The target was XerD, a tyrosine recombinase from Pseudomonadota that helps separate chromosome dimers before cell division. The site was a largely helical surface bordered by a loop rich in leucine and proline.

Target sequence: MQALDESSNPHVKLITKVALATGGRWGECEGLKTQQVRAGRVQFAQTKSKKTRAVPISQELADAIEAHATTRPKDTDRLFDSSYGAFLKALERAGLPLPEGQASHVLRHTFASHFMINGGNILTLQRVLGHASLTMTMRYAHLAPDHMQEVLALNPLANPGRKSVGSSKKKAPNQKS

The starting design was a 64-residue minibinder: MDPILLGFLIVMKMAYELKKSGMSKEEVRSEIHSRLDELAKGKSKIIVSLIQIGPDQVDEYLDN

Predicted starting complex, target first:
């Protein structure tokens, strides 16, 4: 499905890529200013905490954002025009009509799902999404791979990485009273 | 398009269409769960994402 990538609106295409790459909410991505994207990171402001979060992005995405920035009028520091309506219209043209105001989280859900499916750390995801509590992030926890077998490698008695004849178990000292 | 994104969009489209057909919030919720349960046999990463997140996505729509 290439409808979002084939949009005639350049803001929709790039905002969508940023949201998918960072988990940013649509409004956070749409409202980005040029100084918030630098050194291979996108910096989002937290509206309630006055703290920021910085999410690393690929060089390819950073280059695309920089190229887009050169097309912007010199009297603004905004990277993007308001584009949510155009996003919904692009989806509608692709046969995916959604109610206004409801689709912006789908990109964030997609990011979080991929992050966890690919073995991402839930505490890292919490920080990336800017969730105030882990409870908000726990909805994605069930997507994580089963890590139970890590117990074999990560316990204090483990001899990591060996399965050959040379695999050895540490013996507890025998104690006789 | 990313298959997980497409799956979420298709679930939202289903919920939207069911609500437009006159179904109550509870009927839409039940129907979406039923359709996702029928897909669960596949066990692909797409299906796992739809089952675990799709209902929450639909609830976000229905409750706002």
């Amino acid at each position: 499905m290439q409808a979002l990538d084939e949009s005639s609106n350049p803001h929709v295409k790039l905002i969508t890529k940023v949201a998918l790459a960072t988990g940013g909410r649509w409004g956070e991505c749409e409202g980005l200013k040029t100084q918030q994207v630098r050194a291979g990171r996108v910096q989002f402001a937290q509206t309630k905490s006055k703290k920021t979060r910085a999410v690393p992005i690929s060089q390819e995405l950073a280059d695309a954002i920089e190229a887009h920035a050169t097309t912007r009028p010199k009297d603004t520091d905004r990277l993007f025009d308001s584009s949510y309506g155009a996003f919904l219209k692009a989806l509608e043209r692709a046969g995916l009509p959604l109610p206004e105001g409801q689709a912006s989280h789908v990109l964030r859900h997609t990011f979080a799902s991929h992050f966890m499916i690919n073995g991402g750390n839930i505490l890292t995801l919490q920080r990336v999404l800017g969730h105030a509590s882990l409870t908000m992030t726990m909805r994605y926890a069930h997507l994580a791979p089963d890590h139970m077998q890590e117990v074999l490698a990560l316990n204090p008695l483990a001899n990591p990485g060996r399965k050959s004849v040379g695999s050895s178990k540490k013996k507890a000292p025998n104690q006789k009273s | 398009m990313d298959p997980i994104l497409l799956g979420f969009l298709i679930v939202m489209k289903m919920a939207y269409e069911l609500k437009k057909s006159g179904m109550s919030k509870e009927e839409v919720r039940s129907e979406i769960h039923s359709r996702l349960d029928e897909l669960a046999k596949g066990k692909s990463k797409i299906i796992v994402s739809l089952i675990q997140i799709g209902p929450d996505q639909v609830d976000e729509y229905l409750d706002n």

All structures and outcomes described here were computed, with effects on binding inferred from models of the complex rather than measured.

The binder's first helix lay against the target's Leu91, the loop from Gly95 to Pro99, and the helix running through Val106, Thr110 and His114. Its third helix reached target His109, Ile117 and the stretch from Arg139 to Leu143. Each mutant was made from the best design so far, the incumbent, and compared with it.

With phenylalanine 8 to asparagine in place, the binder was predicted to underperform the incumbent. The ring, on the first helix, had rested against target Val106, His109 and Thr110, and without it the complex could not be modelled reliably. A small polar amide probably could not cover the same surface.

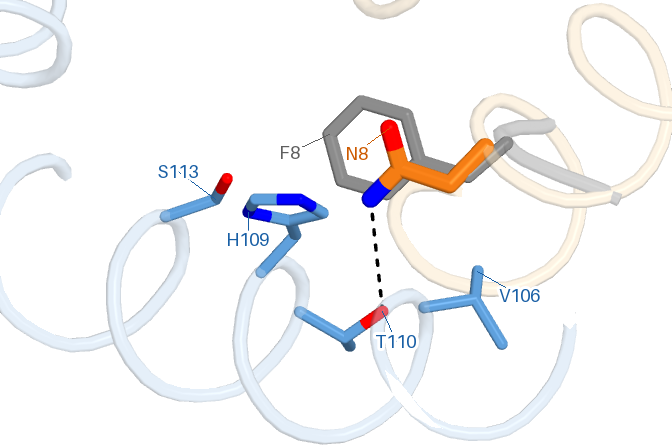
Phenylalanine 8 to asparagine beside target Val106, His109, Thr110 and Ser113, with the old side chain gray, the new one orange and target residues blue. Throughout, dashed lines are the polar contacts of just the one model drawn; only those that persist from model to model count as bonds in the text.

The mutant carrying asparagine 64 to valine behaved in the models much like the incumbent. This terminal residue had only grazed target Gln102, and valine found no lasting contact, so there was apparently little to lose. The edit was not kept.

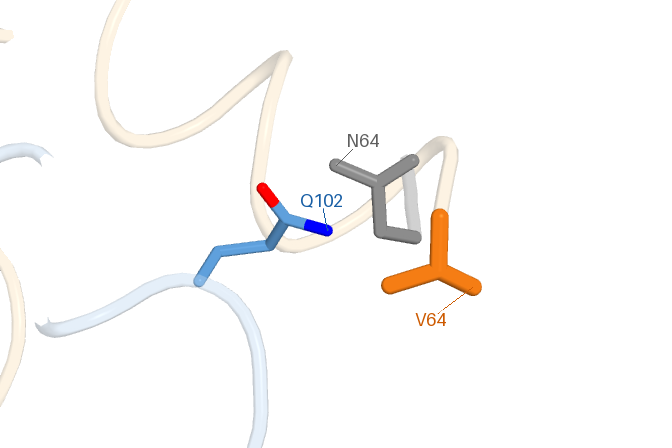
Asparagine 64 to valine, with target Gln102.

As for lysine 45 to glutamine, the binder was expected to bind about as well as before. The lysine, on the third helix, had leaned on target Ile117, whereas glutamine made no consistent contact. That interaction seemed dispensable, but with nothing gained, the incumbent stayed.

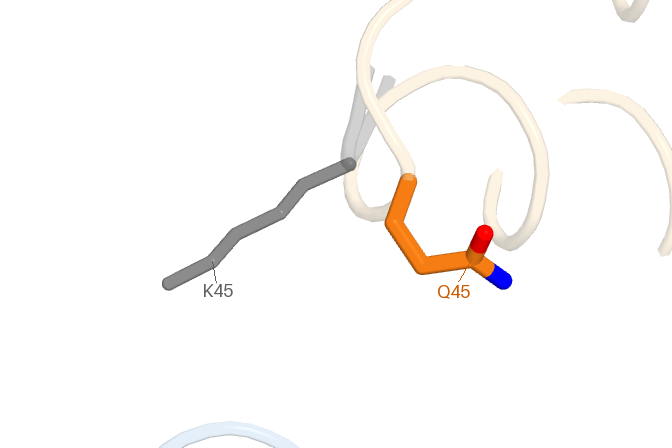
Lysine 45 to glutamine, with the old binder laid onto the new pose and no target residue near enough to draw.

The binder was next altered by leucine 9 to asparagine and glutamine 57 to isoleucine, and its predicted grip loosened. Leu9 had nestled among target Leu91, Leu96, Leu98 and Val106, while Gln57 had touched target His109. The mutant had no dependable placement. Putting an amide into a hydrophobic cluster was a plausible cause, although neither edit was tested alone.

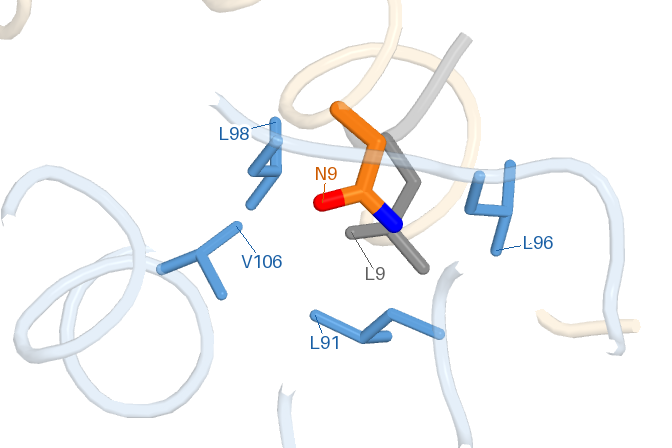
Leucine 9 to asparagine among target Leu91, Leu96, Leu98 and Val106.

Given leucine 39 to lysine and glutamine 57 to methionine, the binder was predicted to bind more readily. Position 39, on the second helix, stayed clear of the target with either side chain. Met57 kept the glutamine's contact with target His109 and also reached Val106, a natural partner for a flexible, nonpolar chain. That may have helped, but the credit belonged to the pair, and both edits entered the new incumbent.

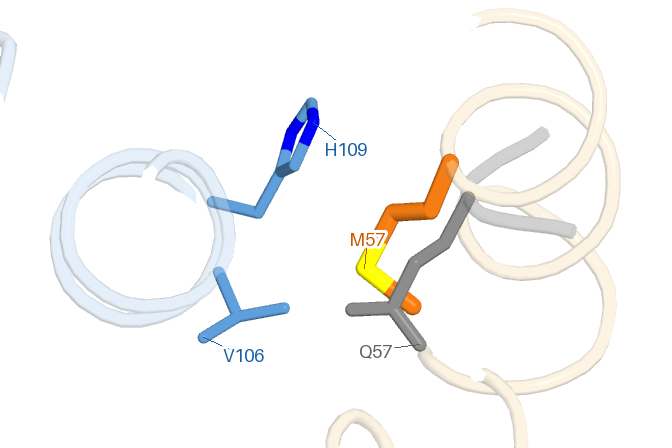
Glutamine 57 to methionine, with target Val106 and His109.

With isoleucine 10 to lysine, the modelled binder matched the incumbent. Old and new side chains alike only brushed target Leu96, which suggested enough exposure to accommodate a charge. Elsewhere, binder Lys45, Val48 and Ile53 lost contact with target Ile117, Leu143 and His109, respectively, at no evident cost. The edit was set aside.

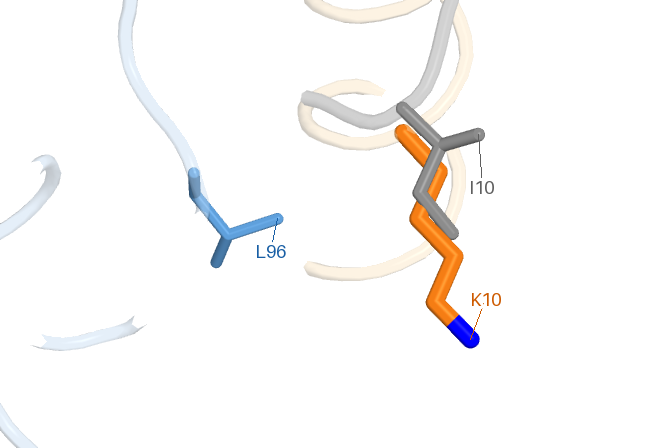
Isoleucine 10 to lysine near target Leu96.

The leucine 5 to serine mutant emerged from the calculations as a severely compromised binder. Leu5, early in the first helix, had fitted against target Val106, Leu107 and Thr110. With serine there, the binding arrangement became uncertain, probably because so short and polar a side chain left that hydrophobic surface uncovered.

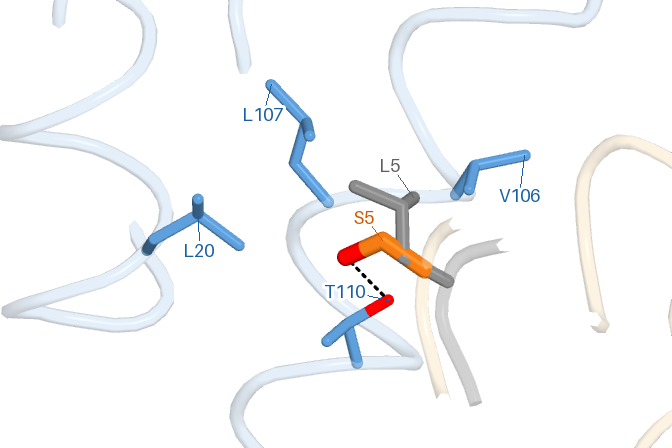
Leucine 5 to serine, with target Leu20, Val106, Leu107 and Thr110.

For isoleucine 4 to proline, predicted binding ended up far worse. Ile4 had lain against target Ser113 and His114 in the incumbent, and the mutant gave no trustworthy complex. Proline offers less reach and constrains the backbone. Following binder Pro3, it may also have distorted the start of the helix.

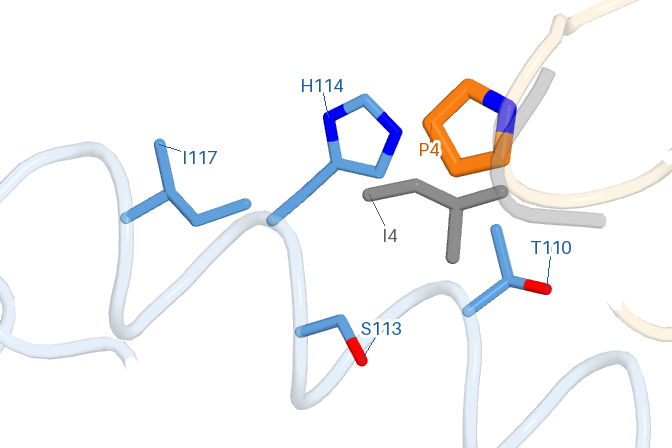
Isoleucine 4 to proline, with target Thr110, Ser113, His114 and Ile117.

Changing leucine 5 to glutamate sharply loosened the binder's computed grip. No convincing binding mode replaced the leucine's fit against target Val106, Leu107 and Thr110. Glutamate has length that serine lacks, but burying its charge against nonpolar groups would mean shedding water with little in return.

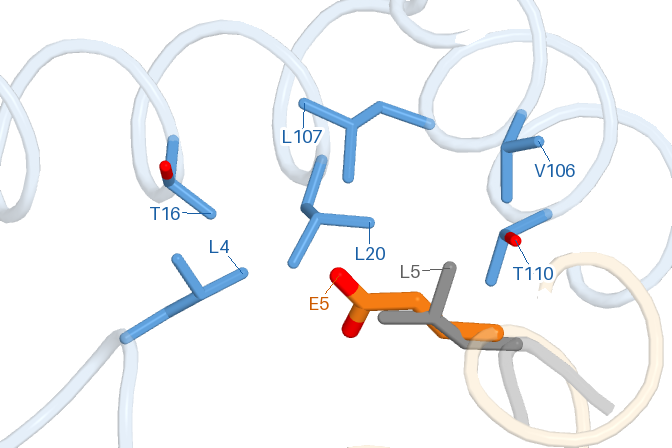
Leucine 5 to glutamate, with target residues including Leu20, Val106, Leu107 and Thr110.

Bearing leucine 5 to aspartate, the binder was expected to engage the target far less readily. Again the models could not settle on a placement. Aspartate resembles leucine in its branching, so shape alone seemed insufficient: the patch around target Val106 and Leu107 apparently called for nonpolar character too.

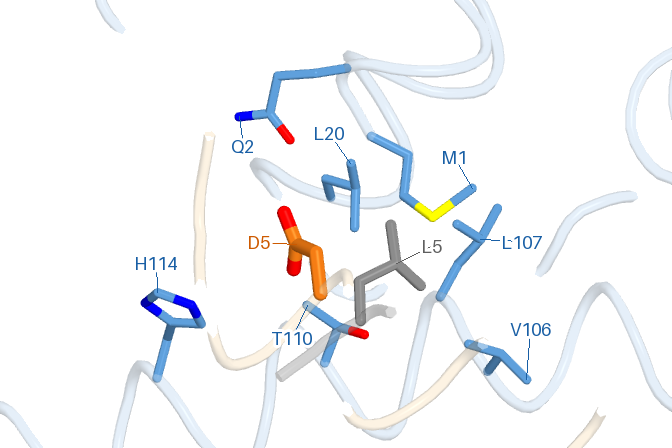
Leucine 5 to aspartate, with target residues including Val106, Leu107, Thr110 and His114.

With isoleucine 32 to methionine in place, the binder was predicted to outperform the incumbent by a wide margin. Neither side chain at this second-helix position held a contact with the target, yet the interface shifted. Binder Phe8 gained target Ser113, binder Ile46 met target Leu143, and binder Ser49 formed a hydrogen bond to the backbone of target His142.

Meanwhile, binder Lys45 and Val48 left target Ile117 and Leu143, and binder Gln52 lost a hydrogen bond to His142. Methionine may have changed how the binder's helices sat together, reseating the third on the target, though the contacts did not establish a mechanism. This mutant became the incumbent.

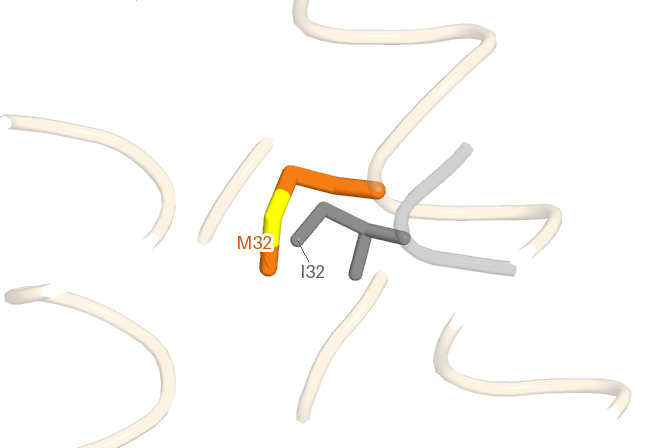
Isoleucine 32 to methionine, with no target residue close enough to draw.

The mutant combining phenylalanine 8 to glutamine with tyrosine 16 to phenylalanine behaved as a much poorer binder in the predictions. Phe8 had covered target His109, Thr110 and Ser113, and Tyr16 had lain along target Pro97, Leu98 and Pro99. The new complex was too uncertain to interpret. The earlier asparagine result cast suspicion on the amide at position 8, but losing the tyrosine hydroxyl could also have mattered.

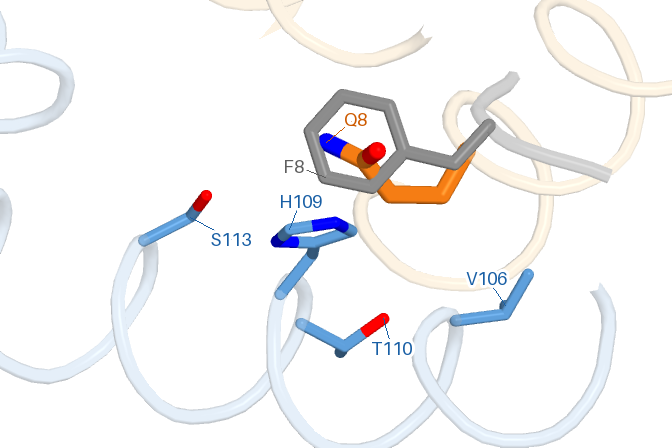
Phenylalanine 8 to glutamine, with target Val106, His109, Thr110 and Ser113.

As for isoleucine 4 to phenylalanine with isoleucine 46 to methionine, modelled binding came out far worse. Ile4 had contacted target Thr110 and His114, and Ile46 had contacted target Ile117 and Leu143. No reliable docking remained. Both replacements were hydrophobic, so a mismatch of shape at one or both positions seemed likely.

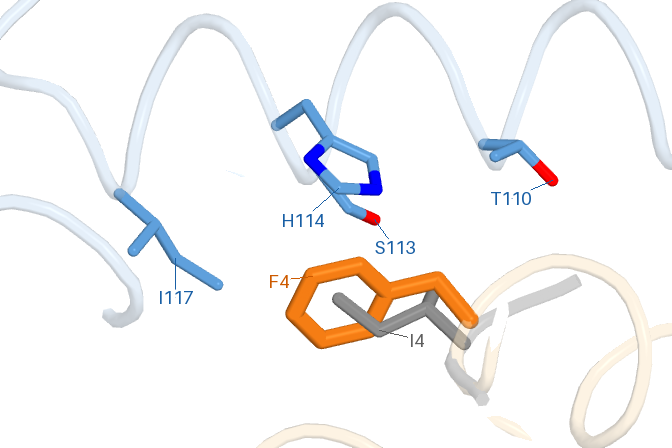
Isoleucine 4 to phenylalanine, with target Thr110, Ser113, His114 and Ile117.

The binder was then altered by aspartate 56 to glutamate, which greatly weakened its predicted hold. On the third helix, either acid lay against target Arg139 and formed a salt bridge with it. Elsewhere, binder Leu5 and Phe8 gained target Val106, and binder Lys45 regained Ile117. Binder Leu6, Leu9 and Ile46 lost target Leu96, Leu98 and Leu143, respectively. The longer side chain may have nudged the whole binder, but these exchanges did not clearly explain so large a decline.

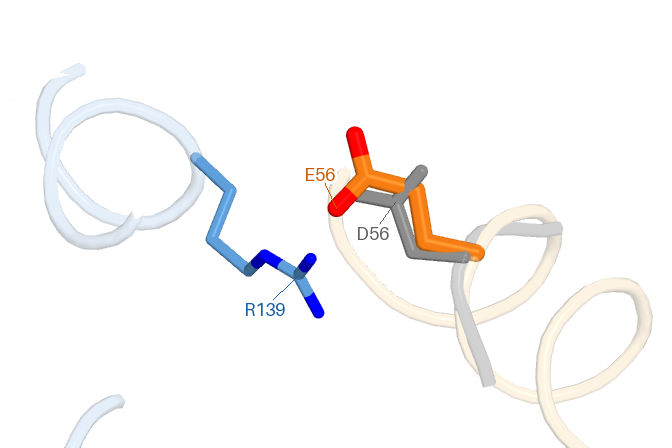
Aspartate 56 to glutamate beside target Arg139.

Carrying isoleucine 4 to leucine and isoleucine 10 to serine, the binder was computed to bind much less readily. Leu4 retained target His114 but lost Thr110, while Ser10, like the isoleucine, only skimmed target Leu96. Binder Ile46 also lost target Leu143, and binder Ser49 let go of His142, hydrogen bond included. Since position 10 had tolerated lysine, the changed branching at position 4 was the likelier culprit, though serine could not be cleared.

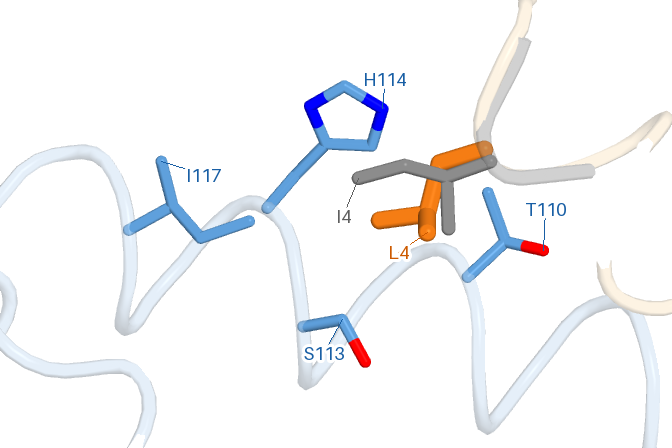
Isoleucine 4 to leucine, with target Thr110, Ser113, His114 and Ile117.

With leucine 5 to phenylalanine and aspartate 56 to serine, the binder fell far short of the incumbent in the models. Phe5 kept target Leu107 and Thr110 and added Val106. Ser56 made a hydrogen bond to target Arg139 in place of the aspartate's packing and salt bridge. Binder Gln52 gained target His142, while binder Ile46 lost Leu143. Either the bulkier ring or the change at position 56 could have been responsible.

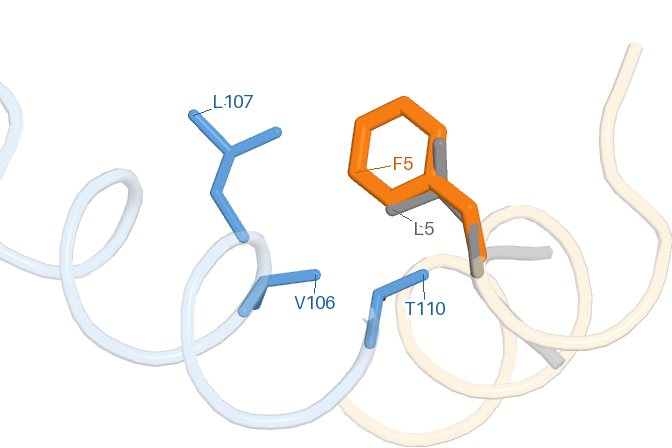
Leucine 5 to phenylalanine, with target Val106, Leu107 and Thr110.

The proline 55 to lysine mutant behaved as an improved binder in the predictions. Neither residue engaged the target consistently, but proline within a helix lacks a backbone hydrogen-bond donor, and lysine may have let the third helix form more regularly. Binder Met12 gained target Leu98 and Gln102, and binder Met57 regained Val106. Contacts from binder Phe8 to Ser113, Ile46 to Leu143 and Asp56 to Arg139 fell away. The edit was carried into a new incumbent.

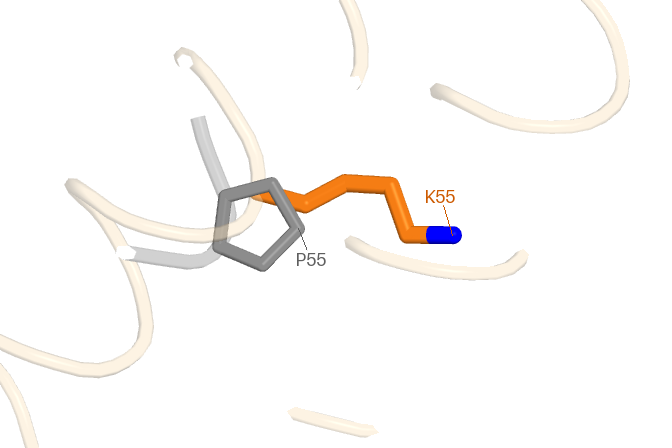
Proline 55 to lysine, with no target residue within drawing range.

For methionine 1 to phenylalanine together with leucine 5 to phenylalanine, the expected binding ended up worse. At the binder's tip, Phe1 traded target Leu4 for target Met1, Leu91 and Leu96. Phe5 again added target Val106 to Leu107 and Thr110. Broader contact thus brought no benefit, perhaps because the rings fitted awkwardly. Both mutants containing Phe5 had declined, but neither isolated its effect.

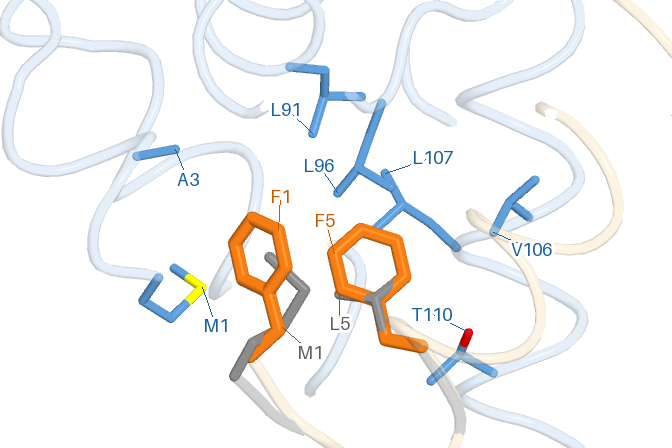
Methionine 1 to phenylalanine and leucine 5 to phenylalanine, with target residues including Leu91, Leu96, Val106, Leu107 and Thr110.

The best design overall combined isoleucine 32 to methionine, leucine 39 to lysine, proline 55 to lysine and glutamine 57 to methionine. It was predicted to bind far better than the starting design, through a confidently modelled interface.

Final sequence: MDPILLGFLIVMKMAYELKKSGMSKEEVRSEMHSRLDEKAKGKSKIIVSLIQIGKDMVDEYLDN

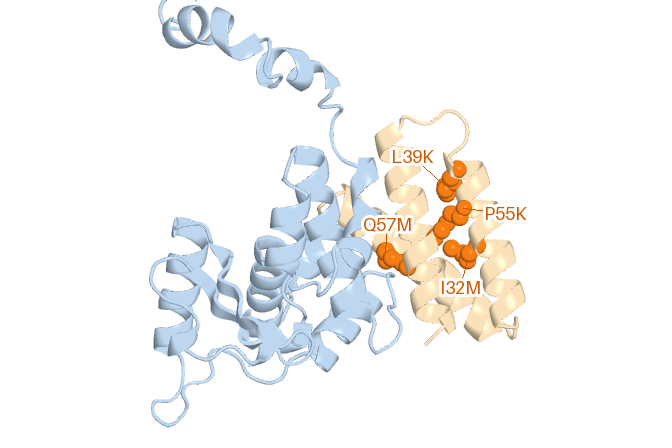
The whole final complex, with the target pale blue, the binder pale orange and side chains that differ from the start as orange spheres.

The predictions favored a binder whose first helix presented well-fitted hydrophobic side chains: Ile4 against target Thr110 and His114, Leu5 against Leu107 and Thr110, Phe8 against His109 and Thr110, and Leu9 against Leu91, Leu96 and Val106. Binder Met12, Lys13 and Tyr16 extended that face along the target loop. On the third helix, binder Ile46, Leu50 and Ile53 covered the region of target Ile117 and Leu143, and a flexible, nonpolar Met57 reached Val106 and His109. Polar links ran from binder Asp2 to target His114, Ser49 to the His142 backbone, and Glu60 to His109 and Arg139, although these were never edited.

The models also favored methionine at 32 and lysine rather than proline at 55, both away from the target, and aspartate over glutamate at 56. They argued against polar replacements at 5 and 8, proline at 4 and, less certainly, an amide at 9 or other hydrophobic shapes at 4 and 5. What this target appeared to want was closely fitting nonpolar side chains, on helices able to present them well.